# Side-chain swaps in a minibinder against a TraR/DksA family regulator

The target is a TraR/DksA family transcriptional regulator from Nitrospira.

Target sequence: MTQPTLDYDHFRATLLTLQRELLAVSATGQEAAQPVELDQTAVGRVSRMDALQQQAMAQAAQQRRHIQLQRIESALQRLENGKFGWCVRCGEEISRKRLDVDPTAPLCIACADGRNP

Starting binder sequence: GDDLFEEIVKNFKKLKLEYEKLAVSINKDPNAEEKIREYISDVRKLEELIDKLIKELEKEIKDPKKSKEEKDDAKDYLAILFEIRQELAEPIN

Predicted starting complex, target first:
Amino acid sequence: MTQPTLDYDHFRATLLTLQRELLAVSATGQEAAQPVELDQTAVGRVSRMDALQQQAMAQAAQQRRHIQLQRIESALQRLENGKFGWCVRCGEEISRKRLDVDPTAPLCIACADGRNP
Amino acid sequence: GDDLFEEIVKNFKKLKLEYEKLAVSINKDPNAEEKIREYISDVRKLEELIDKLIKELEKEIKDPKKSKEEKDDAKDYLAILFEIRQELAEPIN
């Protein structure tokens, strides 16, 4: 069962493009997330706190990429199973505008906000 | 209305990818601090556009000349914009 207002080919292409981009970044990001060796030269001494903050940013981003890749895979499976565009909790339609922002969203706005009875 | 929302979504998706690229190059790029400042500046500019549209949508919700359907649609846009704004703040906080 499909939502006639949704362009499924568009969303599939969008998800595959995002997946490809994140996989390319993830291969590089593994190296960037490694613990930083602090350089005791002029740059290392002055920027030690900034280097630790930058390492924390890289580690958080790598975690977010892994989660996002899982969400992309789940959304692609919903496309294959004919369930894309339907809230996995309540079964109602997920609006086109919500999916335009986040094509991996599994919940409608009401369920995501915890307002669904 | 719709043109501003589409601009916000386009810029949001662009900034999400820029953040990912910055994060992977951050400890190897001698210009990382400048690029981070530029990213934060772009986030602030997008927050201004978001706040502008939120204000317009709040006026629509209170407008007695707008139908219930138009007001409900505005509420859906507001919920999405609040999610975008919250997600923009997460990486820089």

All structures and binding outcomes here are computed predictions, with no experimental measurements behind them.

## The patch around target K97

Trial 1 makes the swap I80→S in binder helix 3, where isoleucine packs against target K97, R98, V101 and I109. Swap in serine and the design ends up a far weaker binder in the prediction. The variant has no reliably modelled position on the target. A small polar side chain probably cannot cover the nonpolar surface formed by valine, isoleucine and the hydrocarbon stems of lysine and arginine.

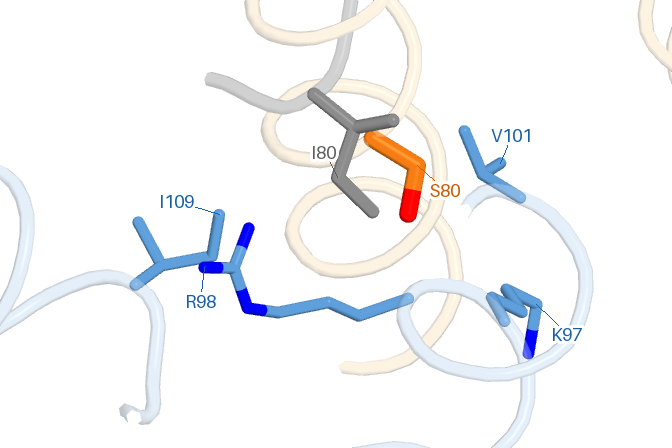
I80→S, with the old side chain in gray, the new one in orange, and target K97, R98, V101 and I109 in blue. Dashes in these pictures mark polar contacts in a single prediction; the description keeps to bonds found in a majority of the models.

Trial 2 returns to the starting design for D73→E, lengthening a helix 3 residue that forms a salt bridge with target K97. Predicted binding for this variant is on a par with the best design so far. Glutamate only grazes the lysine, which suggests that this salt bridge contributes little.

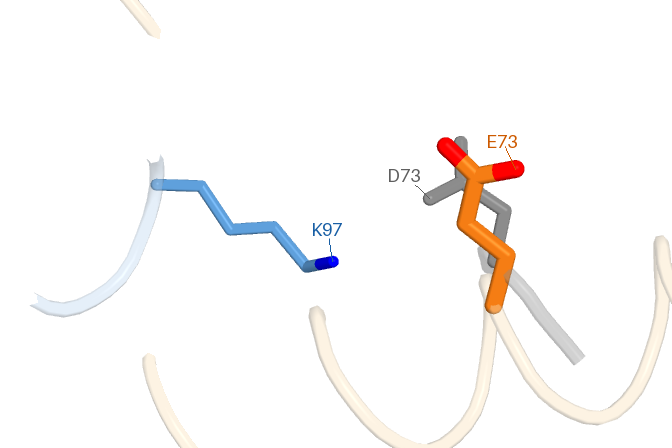
D73→E beside target K97.

Trial 3, F5→D, replaces a helix 1 ring that rests on target K97. With aspartate introduced, the computed affinity falls. The new residue forms a salt bridge with that lysine, while binder D73 loses its own and binder K13 stops packing on target V101. The new charge pair appears to displace an existing one without making up for the lost nonpolar surface.

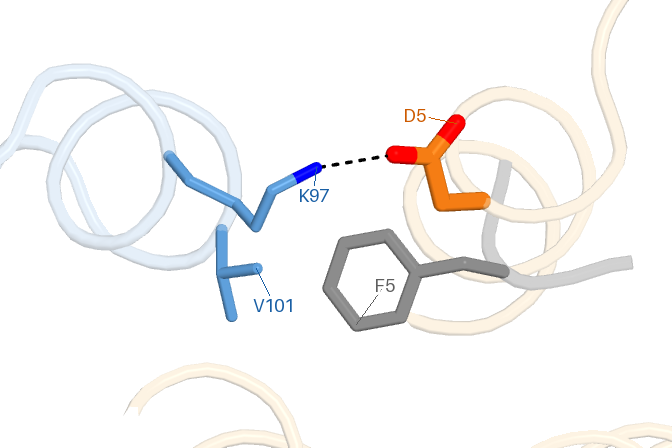
F5→D with target K97 and V101.

## The surface around target E21, R64 and R65

Trial 4 is L17→K, at a helix 1 position that only brushes target E21. Modelled affinity for the target is maintained. Lysine makes equally marginal contact and forms no salt bridge, so placing an opposite charge nearby does not seem to be enough.

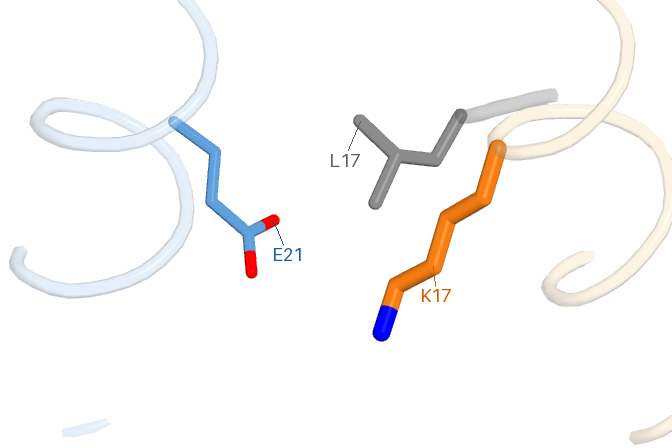
L17→K beside target E21.

Trial 5, E20→D, shortens a helix 1 residue that packs on target R65 and forms a salt bridge with it. In a word, the predicted result is worse. Aspartate keeps both interactions, so the contacts do not explain the loss. Its shorter reach or lower preference for helices may contribute.

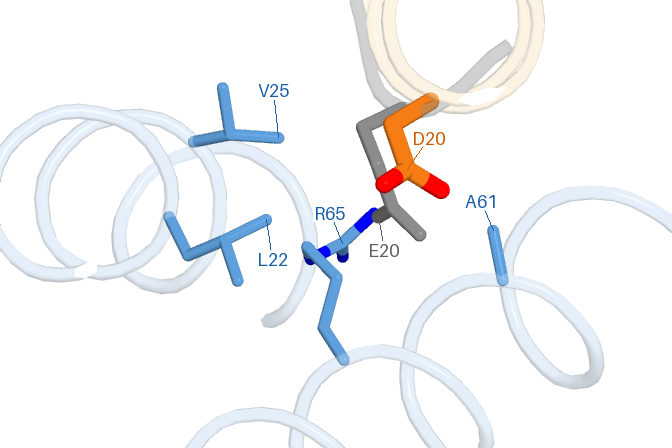
E20→D with target L22, V25, A61 and R65.

Trial 6 makes E90→A near the end of helix 3, where glutamate has no consistent contact with the target. Swap in alanine and the design is expected to bind much like the best design so far. Alanine finds no steady partner either, and the charge appears dispensable in this setting.

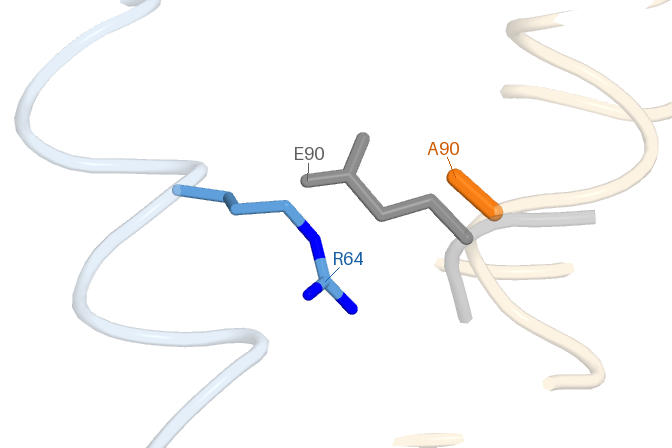
E90→A with target R64.

Trial 7, A23→L, enlarges a helix 1 residue that lightly touches target A32, M57, A58, A61 and R65. Computed binding shows a loss relative to the best design so far. Leucine packs on target A61, and binder E20 gains a salt bridge with target R64. However, binder Y19 loses target A61, binder I26 loses target M57, and binder N27 loses its hydrogen bond to the backbone of target A32. The extra bulk probably wedges these neighbors away from their partners.

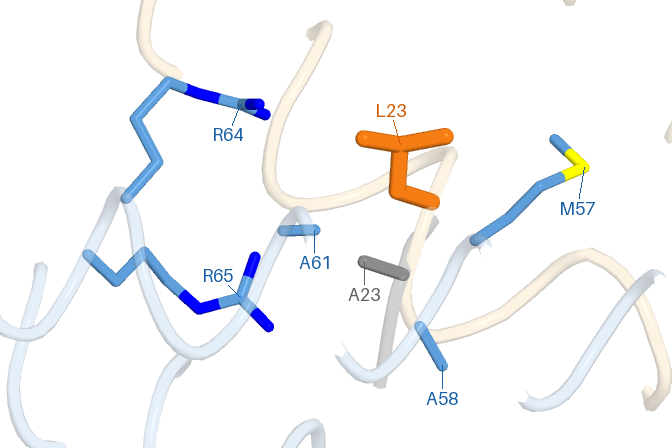
A23→L with target M57, A58, A61, R64 and R65.

## Packing on target K97 and V101

Trial 8 is F5→I, which exchanges the helix 1 ring lying against target K97 for a branched aliphatic group. With isoleucine introduced, predicted affinity drops, and the binder cannot be placed with confidence. Since aspartate also fares worse here, the size or flat shape of phenylalanine may matter beyond its nonpolar character.

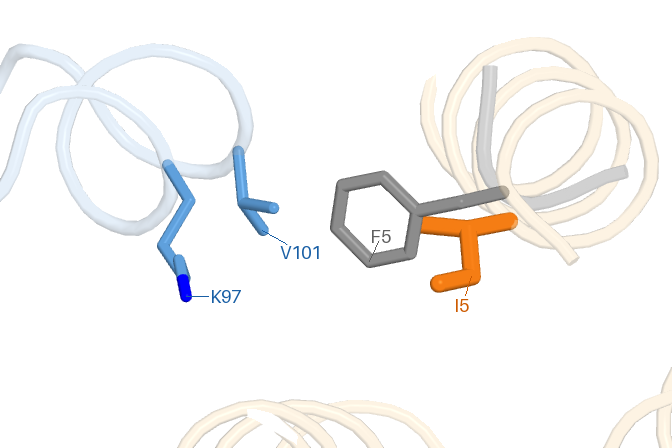
F5→I with target K97 and V101.

Trial 9, I84→M, alters a helix 3 residue packed against target V101. Affinity for the target is about unchanged in the prediction. Methionine packs on the same valine, suggesting that a flexible nonpolar chain serves as well here as a branched one.

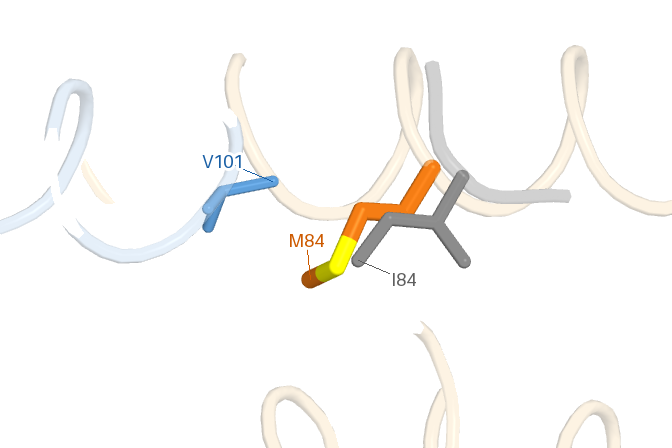
I84→M beside target V101.

Trial 10 makes F12→H in helix 1, where phenylalanine also lies against target V101. The computed outcome can be summed up as worse. No dependable bound arrangement emerges, but the smaller, more polar histidine ring is plausibly a poorer partner for the methyl groups of valine.

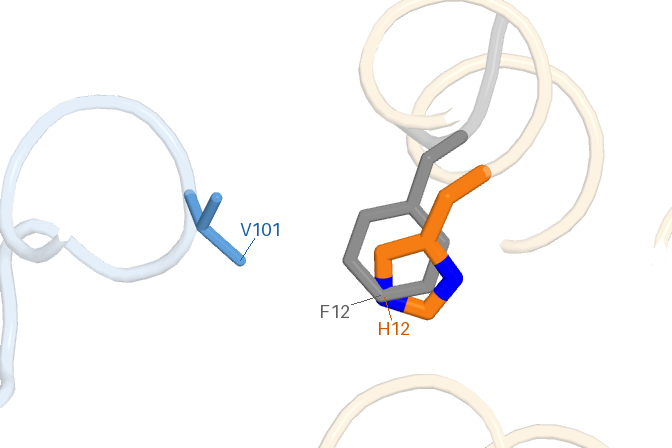
F12→H beside target V101.

## Charged side chains facing target R65, K97 and D100

Trial 11, E20→R, reverses the charge of the helix 1 residue that lies along target R65 and pairs with it. Swap in arginine and the design ends up a weaker binder by prediction. Its placement is too uncertain for contacts to be assigned. Repulsion between the arginines is a likely cause, perhaps together with the added length.

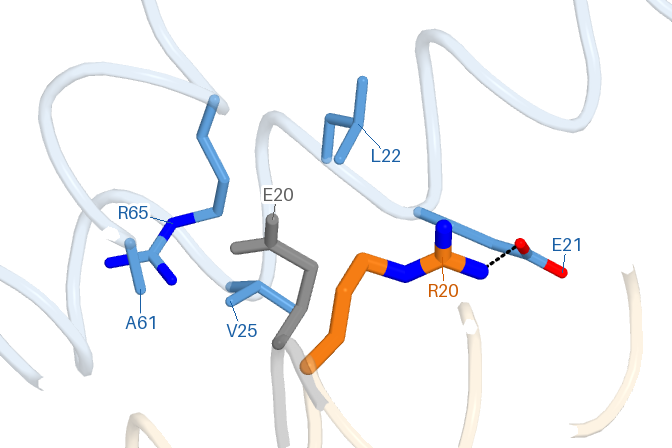
E20→R with target E21, L22, V25, A61 and R65.

Trial 12 is D76→Y, at a helix 3 position that packs against target K97. Predicted binding shows a large loss relative to the best design so far, and the modelled complex is unreliable. The tyrosine ring may be too large for the site, and removing a negative charge near the lysine may add to the cost.

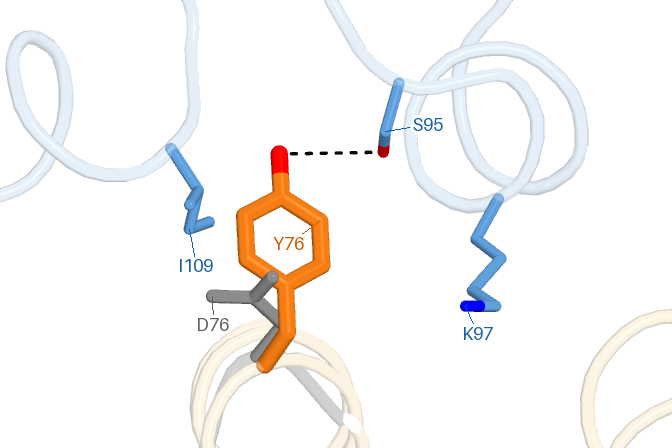
D76→Y with target S95, K97 and I109.

Trial 13, K13→Q, replaces a helix 1 lysine that hydrogen bonds to the backbone of target D100 and packs on target V101. With glutamine introduced, computed affinity holds steady. The new amide bonds to the backbone of target V101 instead, so one backbone hydrogen bond may stand in for another. Binder Y19 loses its packing on target A61 and binder N27 its bond to target A32, with no evident net cost.

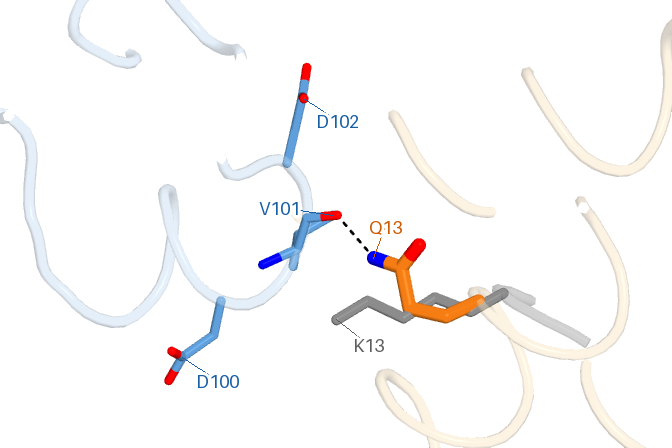
K13→Q with target D100, V101 and D102.

## The outer ends of binder helices 1 and 3

Trial 14 makes P91→M at the end of helix 3, where proline barely reaches target R64. Predicted affinity for the target improves. Methionine packs on that arginine, while binder F5 gains contact with target V101 and binder A79 loses contact with target I109. The longer side chain may cover the arginine's stem, and removing proline may also steady the helix end. P91→M is the first swap carried forward.

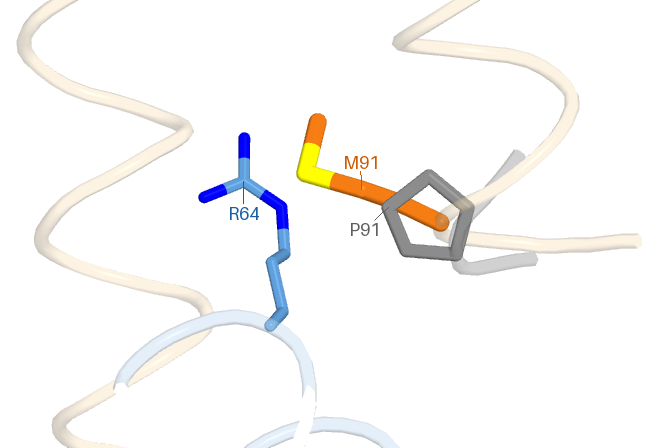
P91→M beside target R64.

Trial 15 adds E7→I to the design carrying M91, at a helix 1 position with no lasting target contact. In a word, the modelled effect is neutral. Isoleucine does not engage the target either, which probably explains the result, although binder L22 loses its packing on target M57. The swap is not kept.

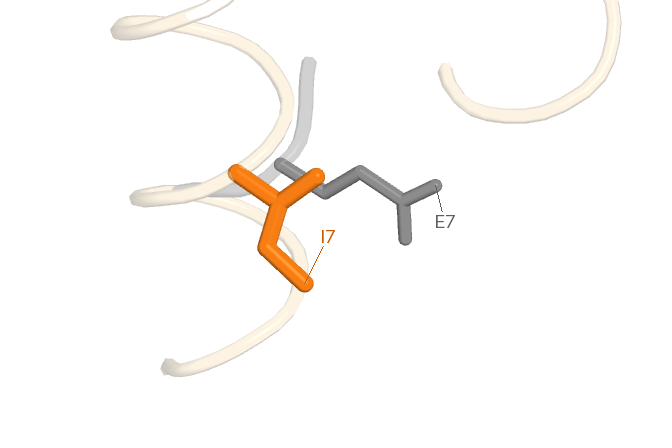
E7→I, with no target residue close enough to be drawn.

## The middle of binder helices 1 and 3

Trial 16, I80→L, moves the branch point of the helix 3 side chain that sits against target K97, R98, V101 and I109. Swap in leucine and the design ends up a stronger binder in the prediction. Leucine keeps these partners except for V101, so added contacts do not explain the gain. It preserves the nonpolar bulk that serine lacks, and may fit the site or the helix better than isoleucine. I80→L is carried forward with P91→M.

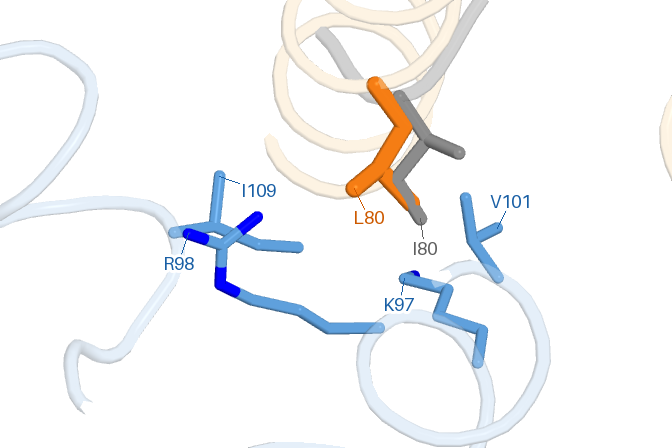
I80→L with target K97, R98, V101 and I109.

Trial 17 is E20→Q, which removes the charge from the helix 1 residue that packs and forms a salt bridge with target R65. Computed binding shows a gain over the best design so far. Glutamine hydrogen bonds to target R65 and to the backbone of target A61, and packs on both. Unlike glutamate or aspartate, its amide can donate as well as accept hydrogen bonds, and it avoids the positive charge of arginine. That combination probably accounts for the gain, and E20→Q joins the retained swaps.

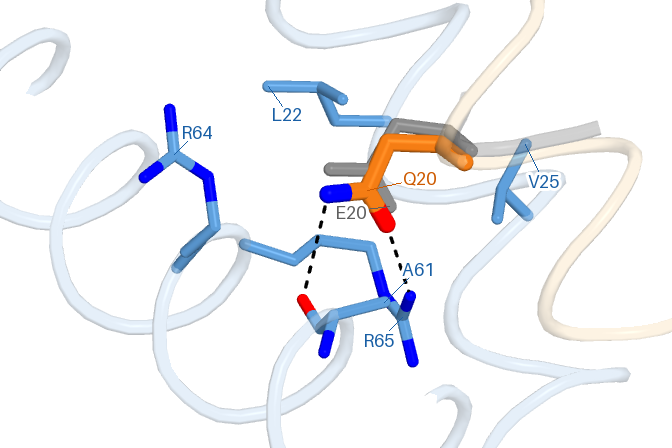
E20→Q with target L22, V25, A61, R64 and R65.

Trial 18, L80→F, puts a ring where the helix 3 leucine meets target K97, R98 and I109. With phenylalanine introduced, predicted affinity falls, and leucine stays. The ring packs on the same residues. Binder F5 gains packing on target K97, binder Y77 a hydrogen bond to it, and binder A79 packing on target I109, while binder D73 loses its salt bridge to target K97. These changes do not clearly explain the loss, though the larger ring may fit the site less well.

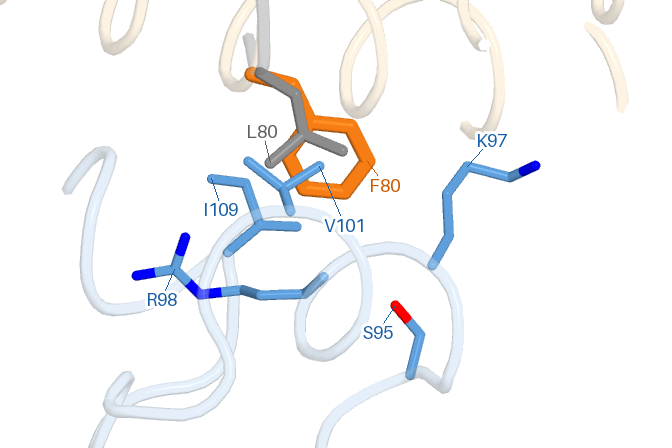
L80→F with target S95, K97, R98, V101 and I109.

Trial 19 makes L17→M in helix 1, where leucine now packs on target E21. Expected affinity for the target is maintained. Methionine reaches target L22 as well as E21, and binder I26 gains packing on target M57. These added contacts appear to be worth little, and the swap is not kept.

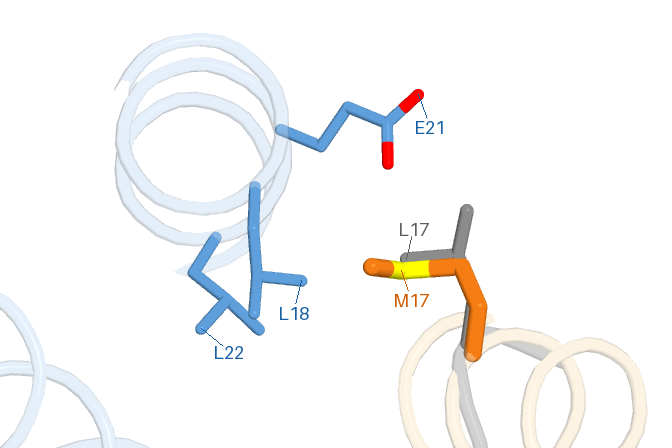
L17→M with target L18, E21 and L22.

## The whole interface

The overall best design carries E20→Q, I80→L and P91→M. It is predicted to bind far better than the starting design, and its interface is modelled with confidence.

Final binder sequence: GDDLFEEIVKNFKKLKLEYQKLAVSINKDPNAEEKIREYISDVRKLEELIDKLIKELEKEIKDPKKSKEEKDDAKDYLALLFEIRQELAEMIN

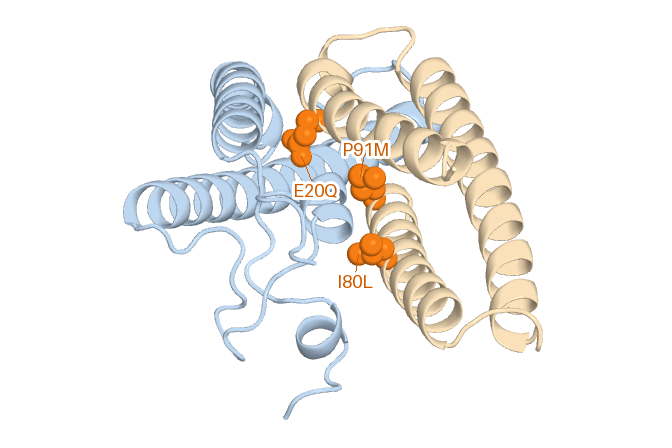
The final complex, with the target in pale blue, the binder in pale orange, and the changed side chains Q20, L80 and M91 as orange spheres.

The predictions favor a binder that covers two patches of this target. On the patch formed by target K97, R98, V101 and I109, they favor a medium-sized aliphatic side chain at binder position 80. Leucine does best of those tried, phenylalanine falls short of it, and serine is very costly. Nearby, they favor keeping the rings of binder F5 and F12 and the small, acidic D76, although F12 makes no steady target contact in the final complex. Binder position 84 accepts isoleucine or methionine.

On the patch around target M57, A61, R64 and R65, the predictions favor glutamine at binder position 20, a neutral side chain that hydrogen bonds to both an arginine and the target backbone. They also favor a small residue at binder position 23 and methionine over proline at 91. The packing of binder M91 on target R64 does not persist in the final complex, so its benefit may be partly indirect.

The swaps tried at binder positions 7, 13, 17, 73 and 90 make little predicted difference. The changes to avoid, on these predictions, are added bulk at binder positions 23 and 76, loss of phenylalanine at 5 or 12, a charged side chain at 20, and either a small polar group or a large ring at 80.